Interviewer: What chemical problem does this site pose?

Designer: The target is a DUF2911 domain-containing protein from Bacteroidota, and the site is built from loops. Lysines and arginines crowd one part of it, greasy and aromatic side chains sit among them, and a pair of acids lies at one edge. A binder has to answer positive charge, cover the greasy patches and still respect that acidic edge. The binder here is a 64-residue minibinder.

Interviewer: These are the two chains.
Target sequence: MQKNIWIILAVSFLFACTNNGAGKKDTEQKKEVPPAAAAGQKSIPSEISKRVGNTTIKIAYTAPAVRGRVIWGKLVPYDKIWVTGAHNATSLEIGEDFRVGNKTIPAGKYALFTIPGKEQWTVILNKNWNQHQADDYKESDDMVRLKVEPKITEQVVERLKFEIDQTGERTANVIMSWEKIRVPFSIEIL
Starting binder: MSEEEFQERKRNLEELLEEAEEEVGGDKAAAREIFREIYDLVFQGSKSPQSRALYAEYERRYSQ
How far can we trust what follows?

Designer: Every structure and every binding outcome here is computed; none is a laboratory measurement. Whether any of these designs really binds is unknown.

Interviewer: What does the starting binder rely on?

Designer: In the predicted complex, acids on its first two helices face target lysines and arginines. L16, I38, L41 and V42 pack on the target's L75. In the loop after helix 2, Q44 meets W82, V83 and Q133, while K47 pairs with D136.

Interviewer: Trial 1 combines E33G and E37A, both on helix 2. What do the old residues do?

Designer: E33 forms a salt bridge with the target's K42. E37 hydrogen-bonds to S43 and forms salt bridges with R67 and R69. With both swaps, the design is far less likely to bind, by the model, so the baseline stays. No trustworthy arrangement of the complex emerges, so there are no new contacts to read. A likely reason is that two negative charges vanish opposite a positive surface, though the pair can't say which loss matters more.

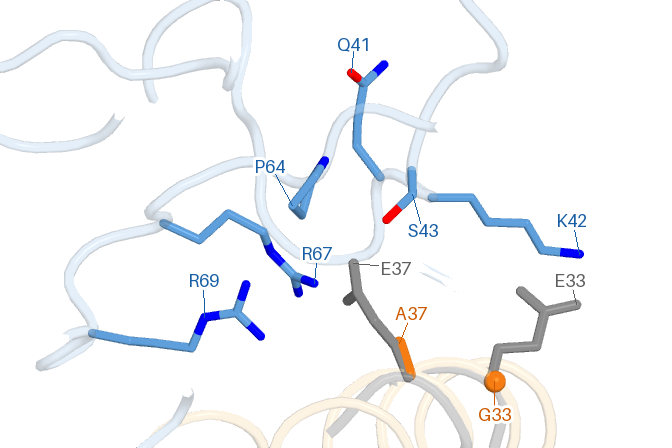
Binder swaps E37A and E33G near target residues K42, S43, R67 and R69, with the old side chains gray, the new ones orange and the target's residues blue. Only one of the repeated predictions is pictured each time, with dashes for its possible hydrogen bonds; the discussion ignores those that don't recur across predictions.

Interviewer: Trial 2 brings E5Y on helix 1 and E37N on helix 2. What is at stake?

Designer: E5 packs against the target's K80 and forms a salt bridge with it. E37 has the same partners as before: S43, R67 and R69. By the model, this version is far less likely to bind, and the baseline is unchanged. Again the prediction offers no dependable pose. Tyrosine and asparagine are polar but carry no negative charge, so lost charge pairing is a plausible cause. The two swaps remain entangled.

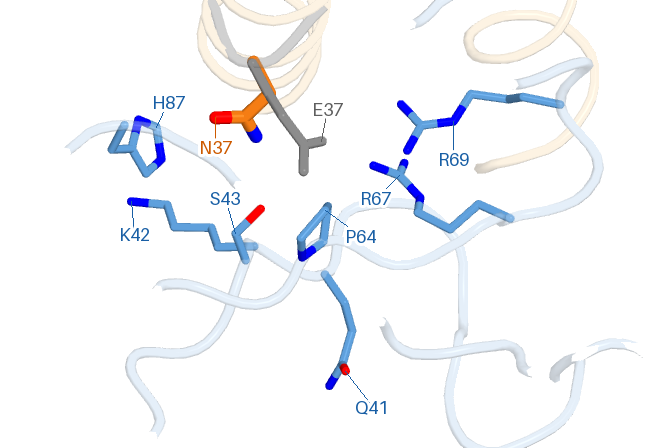
Binder swap E37N near target residues S43, R67, R69 and H87.

Interviewer: Trial 3 pairs N12Q with Q44N, one longer side chain and one shorter. What do the originals touch?

Designer: On helix 1, N12 packs on the target's K74. Q44, in the loop after helix 2, packs on W82 and hydrogen-bonds to the backbone of V83 and to Q133. The result is a design far less likely to bind, by the model, and it is set aside. The complex can't be placed with confidence. Both swaps keep the polar amide and alter only length, so reach may matter at one position or both.

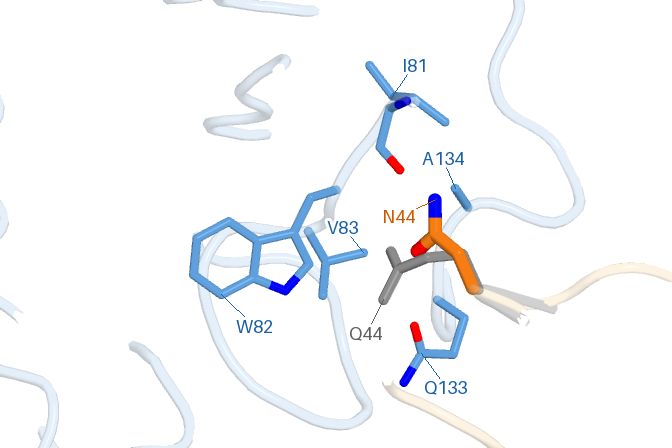
Binder swap Q44N near target residues W82, V83, Q133 and A134.

Interviewer: Trial 4 is a single swap, N12P. Does it test that helix 1 position alone?

Designer: It does. N12 still starts out packed on the target's K74. With proline there, the binder is far less likely to bind, by the model, and the baseline holds. The predicted pose is no longer reliable. Proline tends to disrupt a helix when placed inside one, which probably explains the drop. That says little about other side chains at this position.

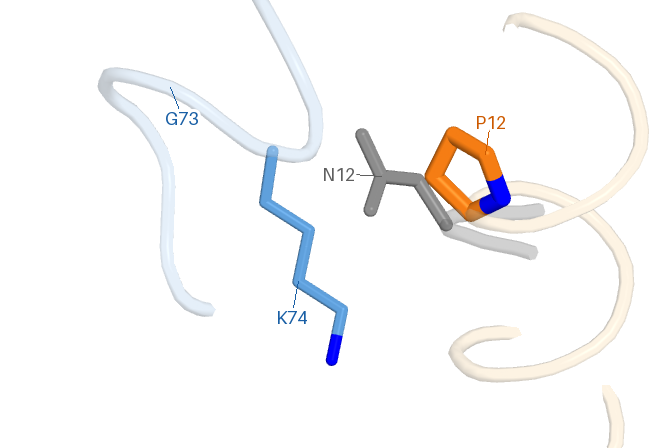
Binder swap N12P near target residues G73 and K74.

Interviewer: Trial 5 is also a single swap, Q44V. What does the glutamine hold?

Designer: It packs on the target's W82 and hydrogen-bonds to V83's backbone and to Q133. Replacing it leaves the design about as likely to bind, by the model, so the baseline stays. The pose shifts, and V44 packs on I81 instead. Elsewhere, E37 gains packing on H87 but loses its salt bridge with R69, and E5 no longer packs on K80. Greasy contact may make up for the lost hydrogen bonds, since this part of the target offers both kinds of surface.

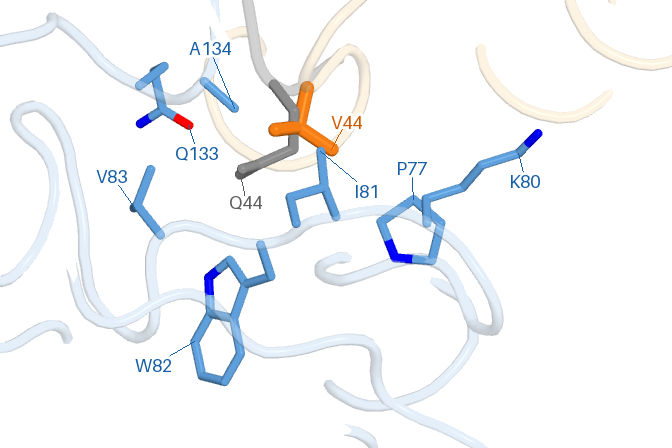
Binder swap Q44V near target residues I81, W82, V83 and Q133.

Interviewer: Trial 6 moves to L17V on helix 1. Does L17 touch the target?

Designer: Not steadily. The swap trims one greasy side chain to a smaller one, away from the interface. This design is far more likely to bind, by the model, and L17V enters the baseline. V17 has no steady target contact either, so the contacts don't explain the gain. An effect within the binder itself is possible, but nothing here shows it.

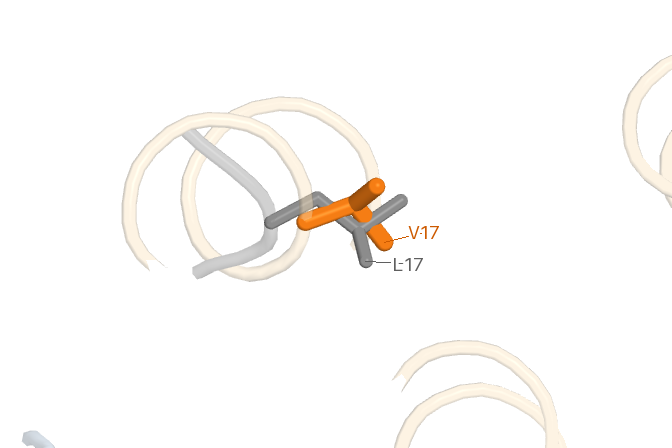
Binder swap L17V, with no target residue close enough to be drawn.

Interviewer: Trial 7 adds N12W and E37R to that baseline. What do they replace?

Designer: N12 packs on the target's K74. E37 hydrogen-bonds to S43 and forms a salt bridge with R69. The outcome is a design far less likely to bind, by the model, and neither swap is kept. No firm pose comes out. E37R puts a positive charge where the target is already positive, so repulsion is a reasonable suspect. The bulky tryptophan at position 12 could contribute too, and this trial can't separate them.

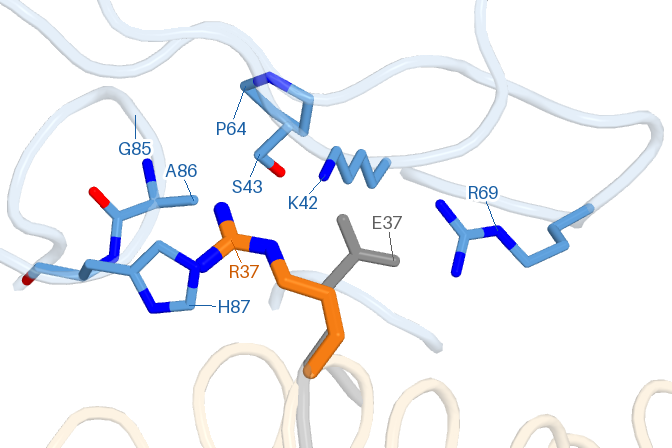
Binder swap E37R near target residues S43, R69, G85 and H87.

Interviewer: Trial 8 makes the loop greasier with Q44I and K47M. What do those two residues do beforehand?

Designer: Q44 packs on the target's W82, hydrogen-bonds to V83's backbone, and shares a backbone-to-backbone hydrogen bond with A134. K47 packs on D135 and forms a salt bridge with D136. Together, the swaps leave binding about equally likely, by the model, and the baseline stands. I44 packs on W82, V83 and Q133, while M47 keeps its packing on D135 but loses the charge pair. The added greasy contact may offset that loss.

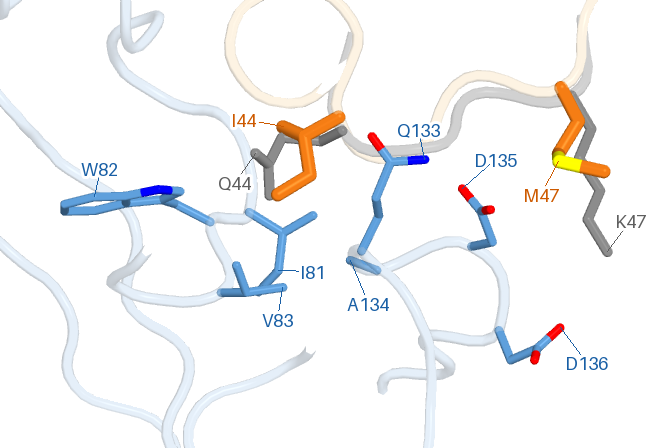
Binder swaps Q44I and K47M near target residues W82, V83, Q133, D135 and D136.

Interviewer: Trial 9 has E22K on helix 1 and I34L on helix 2. Are these interface positions?

Designer: Hardly. E22 has no steady target contact, and I34 only grazes the target's R67. The pair is more likely to bind, by the model, so both swaps join the baseline. Yet neither K22 nor L34 makes a steady contact in the new pose. The interface gives no reason for the gain, and it can't be credited to one swap.

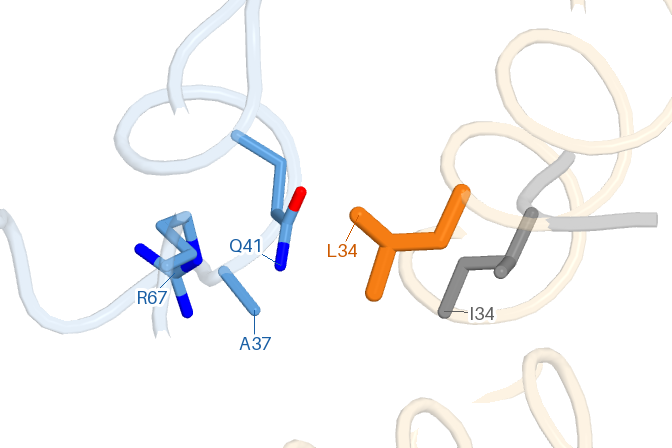
Binder swap I34L near target residues A37, Q41 and R67.

Interviewer: Trial 10 returns to two familiar positions with N12L and Q44N. What do they start from?

Designer: N12 packs on the target's K74. Q44 packs on W82 and hydrogen-bonds to V83's backbone and to Q133. This version is far less likely to bind, by the model, and the baseline remains. L12 still packs on K74, and N44 hydrogen-bonds to the backbones of I81 and V83 while packing on W82, V83 and A134. But the pose shifts: E15 loses K74, L16 loses R69, and E37 loses its hydrogen bond to S43. E8 does gain a salt bridge with K80. The loss of established contacts on both helices may outweigh what the loop keeps.

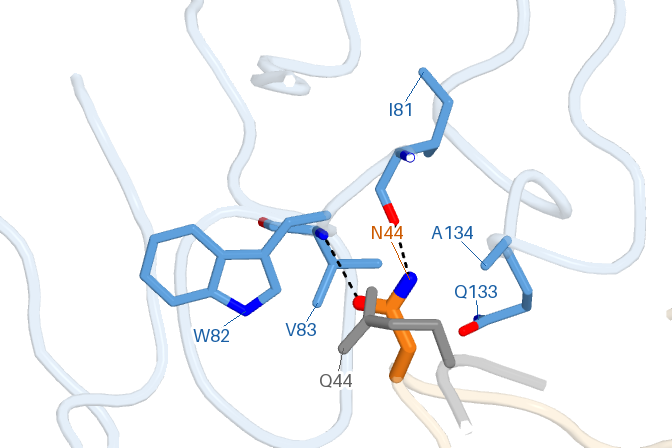
Binder swap Q44N near target residues I81, W82, V83 and A134.

Interviewer: Trial 11 tries E33P and L41Y on helix 2. What do the old side chains meet?

Designer: In this baseline, E33 packs on the target's A38, and L41 packs on L75 and A86. The double swap is far less likely to bind, by the model, and is dropped. P33 has no steady contact. Y41 keeps L75 and A86 and adds P64, so lost packing at position 41 isn't the explanation. E37 gains a salt bridge with R67 but loses its hydrogen bond to S43. Proline's poor fit within a helix is one possible cause, though the tyrosine isn't cleared.

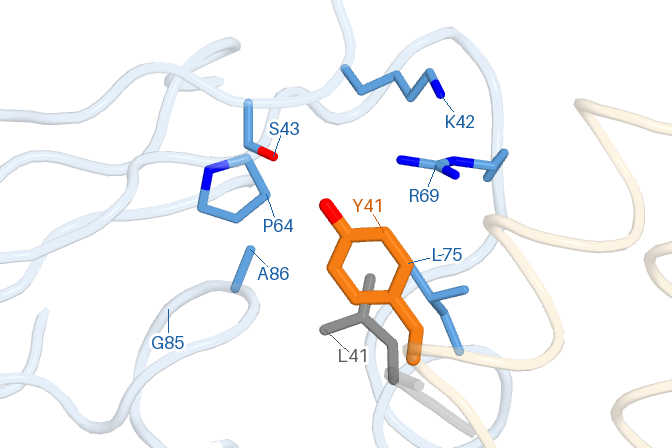
Binder swap L41Y near target residues P64, L75 and A86.

Interviewer: Trial 12 goes to helix 3 with Q50P and Y55K. Does either residue reach the target?

Designer: Neither has a steady contact with it. With both swaps in place, the design is more likely to bind, by the model, and they are carried forward. P50 and K55 don't touch the target steadily either. The one recorded gain is elsewhere, where L34 now packs on R67. That contact alone doesn't explain the improvement, and the two swaps can't be ranked.

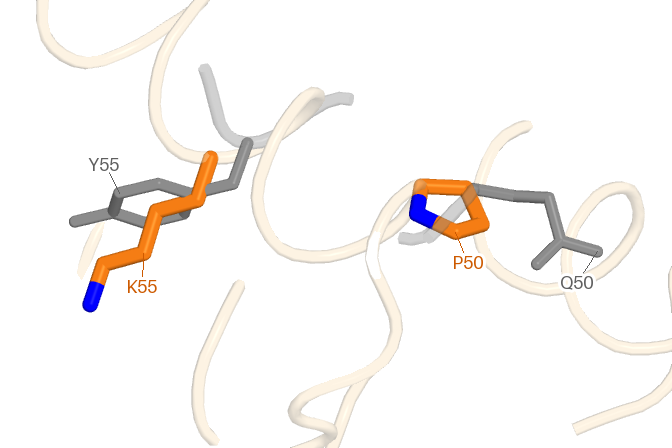
Binder swaps Q50P and Y55K, with no target residue close enough to be drawn.

Interviewer: Trial 13 changes charge on both helices, with R9S and D40H. What are the starting contacts?

Designer: R9 sits near the target's K80, positive beside positive. D40 hydrogen-bonds to H87 and packs on H87 and Q133. This one is less likely to bind, by the model, so the baseline is kept. S9 only brushes K80. H40 hydrogen-bonds to Q133 and packs on it, but loses H87. E37 also loses its hydrogen bond to S43's backbone, Q44 its hydrogen bond to Q133, and K47 its packing on D135. Easing the like-charge contact apparently doesn't make up for these losses.

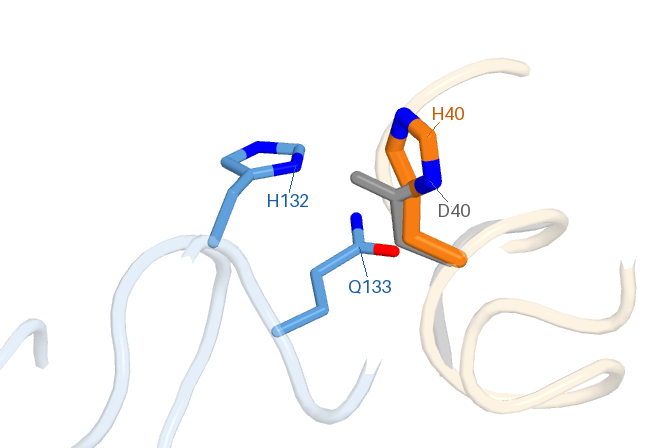
Binder swap D40H near target residues H132 and Q133.

Interviewer: Trial 14 joins D27F, in the loop between helices 1 and 2, to Q44L. What do they replace?

Designer: D27 has no steady target contact. Q44 packs on the target's W82, hydrogen-bonds to V83's backbone and to Q133, and has a backbone-to-backbone hydrogen bond with A134. The combination is far less likely to bind, by the model, and goes no further. The predicted pose can't be trusted. Valine alone at position 44 is tolerated, and so is isoleucine alongside K47M, so greasiness there isn't enough to explain this. Leucine's shape or the new phenylalanine could be responsible.

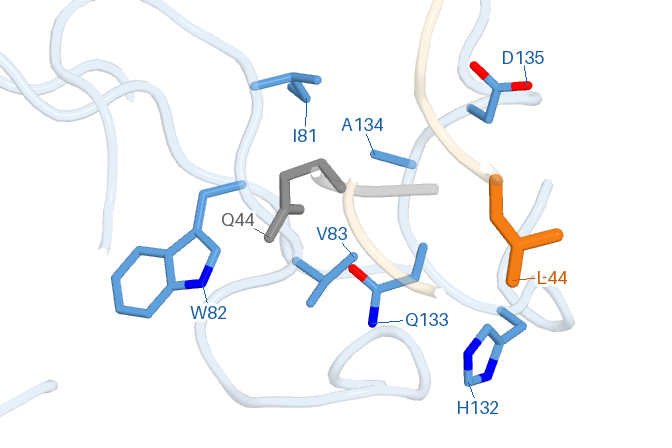
Binder swap Q44L near target residues W82, V83, Q133 and A134.

Interviewer: Trial 15 flips charge with Q7E on helix 1 and E57K on helix 3. Is the target nearby?

Designer: Neither original residue touches it steadily. The pair is about as likely to bind as the baseline, by the model, so nothing changes. E7 and K57 make no steady contacts. R9 gains packing on the target's P77, while E37 loses its hydrogen bond to S43's backbone. With one small gain and one small loss, a level result is unsurprising.

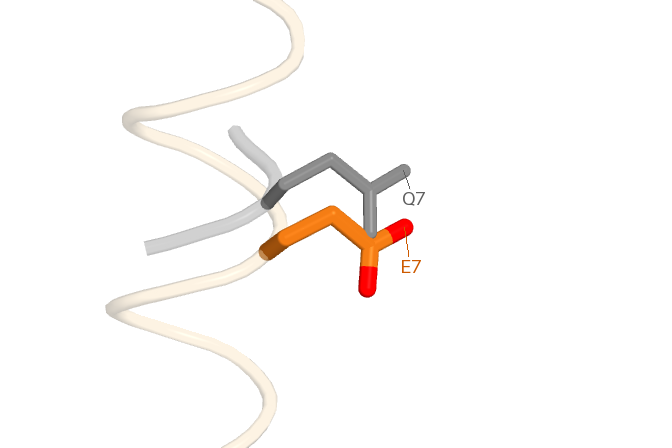
Binder swap Q7E, with no target residue close enough to be drawn.

Interviewer: Trial 16 puts E15K and L16V side by side on helix 1. What do they remove?

Designer: E15 packs on the target's K74 and forms a salt bridge with it. L16 packs on R69, K74 and L75. Together the swaps make a design far less likely to bind, by the model, and the baseline survives. K15 has no steady contact, and V16 keeps only R69. E37 also loses its hydrogen bond to S43's backbone. Lysine facing lysine probably repels, and the smaller valine covers less, but their shares are unknown.

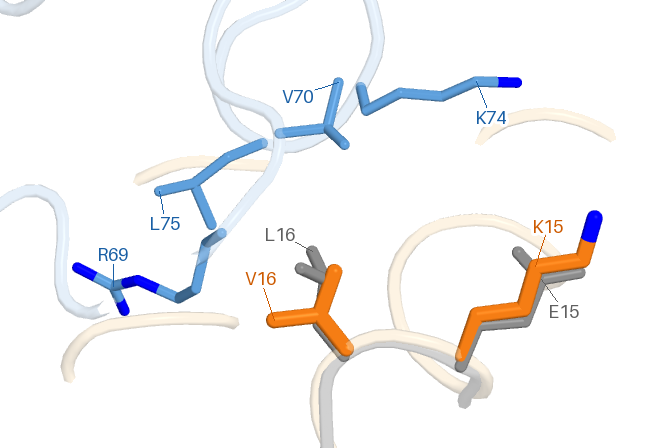
Binder swaps L16V and E15K near target residues R69, K74 and L75.

Interviewer: Where does that leave the best design?

Designer: It is the baseline from trial 12, carrying L17V, E22K, I34L, Q50P and Y55K. By the model, it is far more likely to bind than the starting binder.
Final binder: MSEEEFQERKRNLEELVEEAEKEVGGDKAAARELFREIYDLVFQGSKSPPSRALKAEYERRYSQ

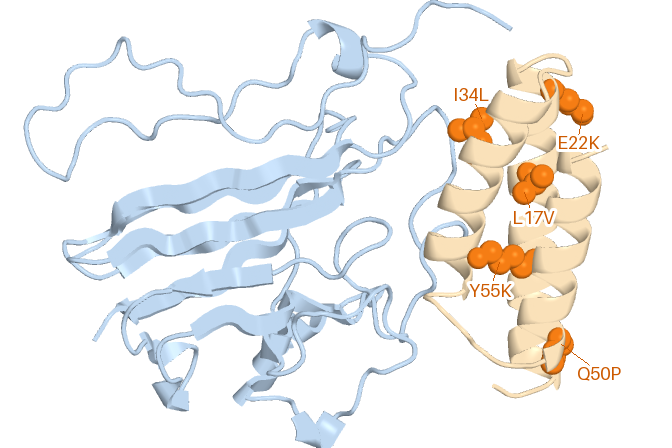
The whole final complex, with the target pale blue, the binder pale orange and the side chains that differ from the start shown as orange spheres.

Interviewer: So what does this target want from a binder?

Designer: The predictions favor acids facing its positive loops. E5 pairs with K80, E15 with K74, E23 with R67, E33 with K42 and E37 with R69. Alanine, asparagine and arginine at position 37 all sit in designs that fall far behind, but always beside another swap, so the case for glutamate is strong rather than proven. D40 suits H87 and Q133, with the same caution.

Interviewer: And the greasy part?

Designer: L16, I38, L41 and V42 gather on L75, which calls for greasy side chains of adequate size. Position 44 is more flexible: glutamine, valine and isoleucine hold level, while asparagine and leucine appear only in failing pairs. K47 matches the acidic edge, yet methionine is tolerated there alongside Q44I.

Interviewer: What should a designer avoid?

Designer: Proline at position 12 is the clearest warning, because it is tested alone. Glutamine, leucine and tryptophan there also fare badly, though never alone, so keeping N12 is the safer choice. Avoid adding positive charge opposite the lysines and arginines. And don't look only at the interface: the predicted gains all come from swaps with little or no direct target contact, for reasons the contacts leave open.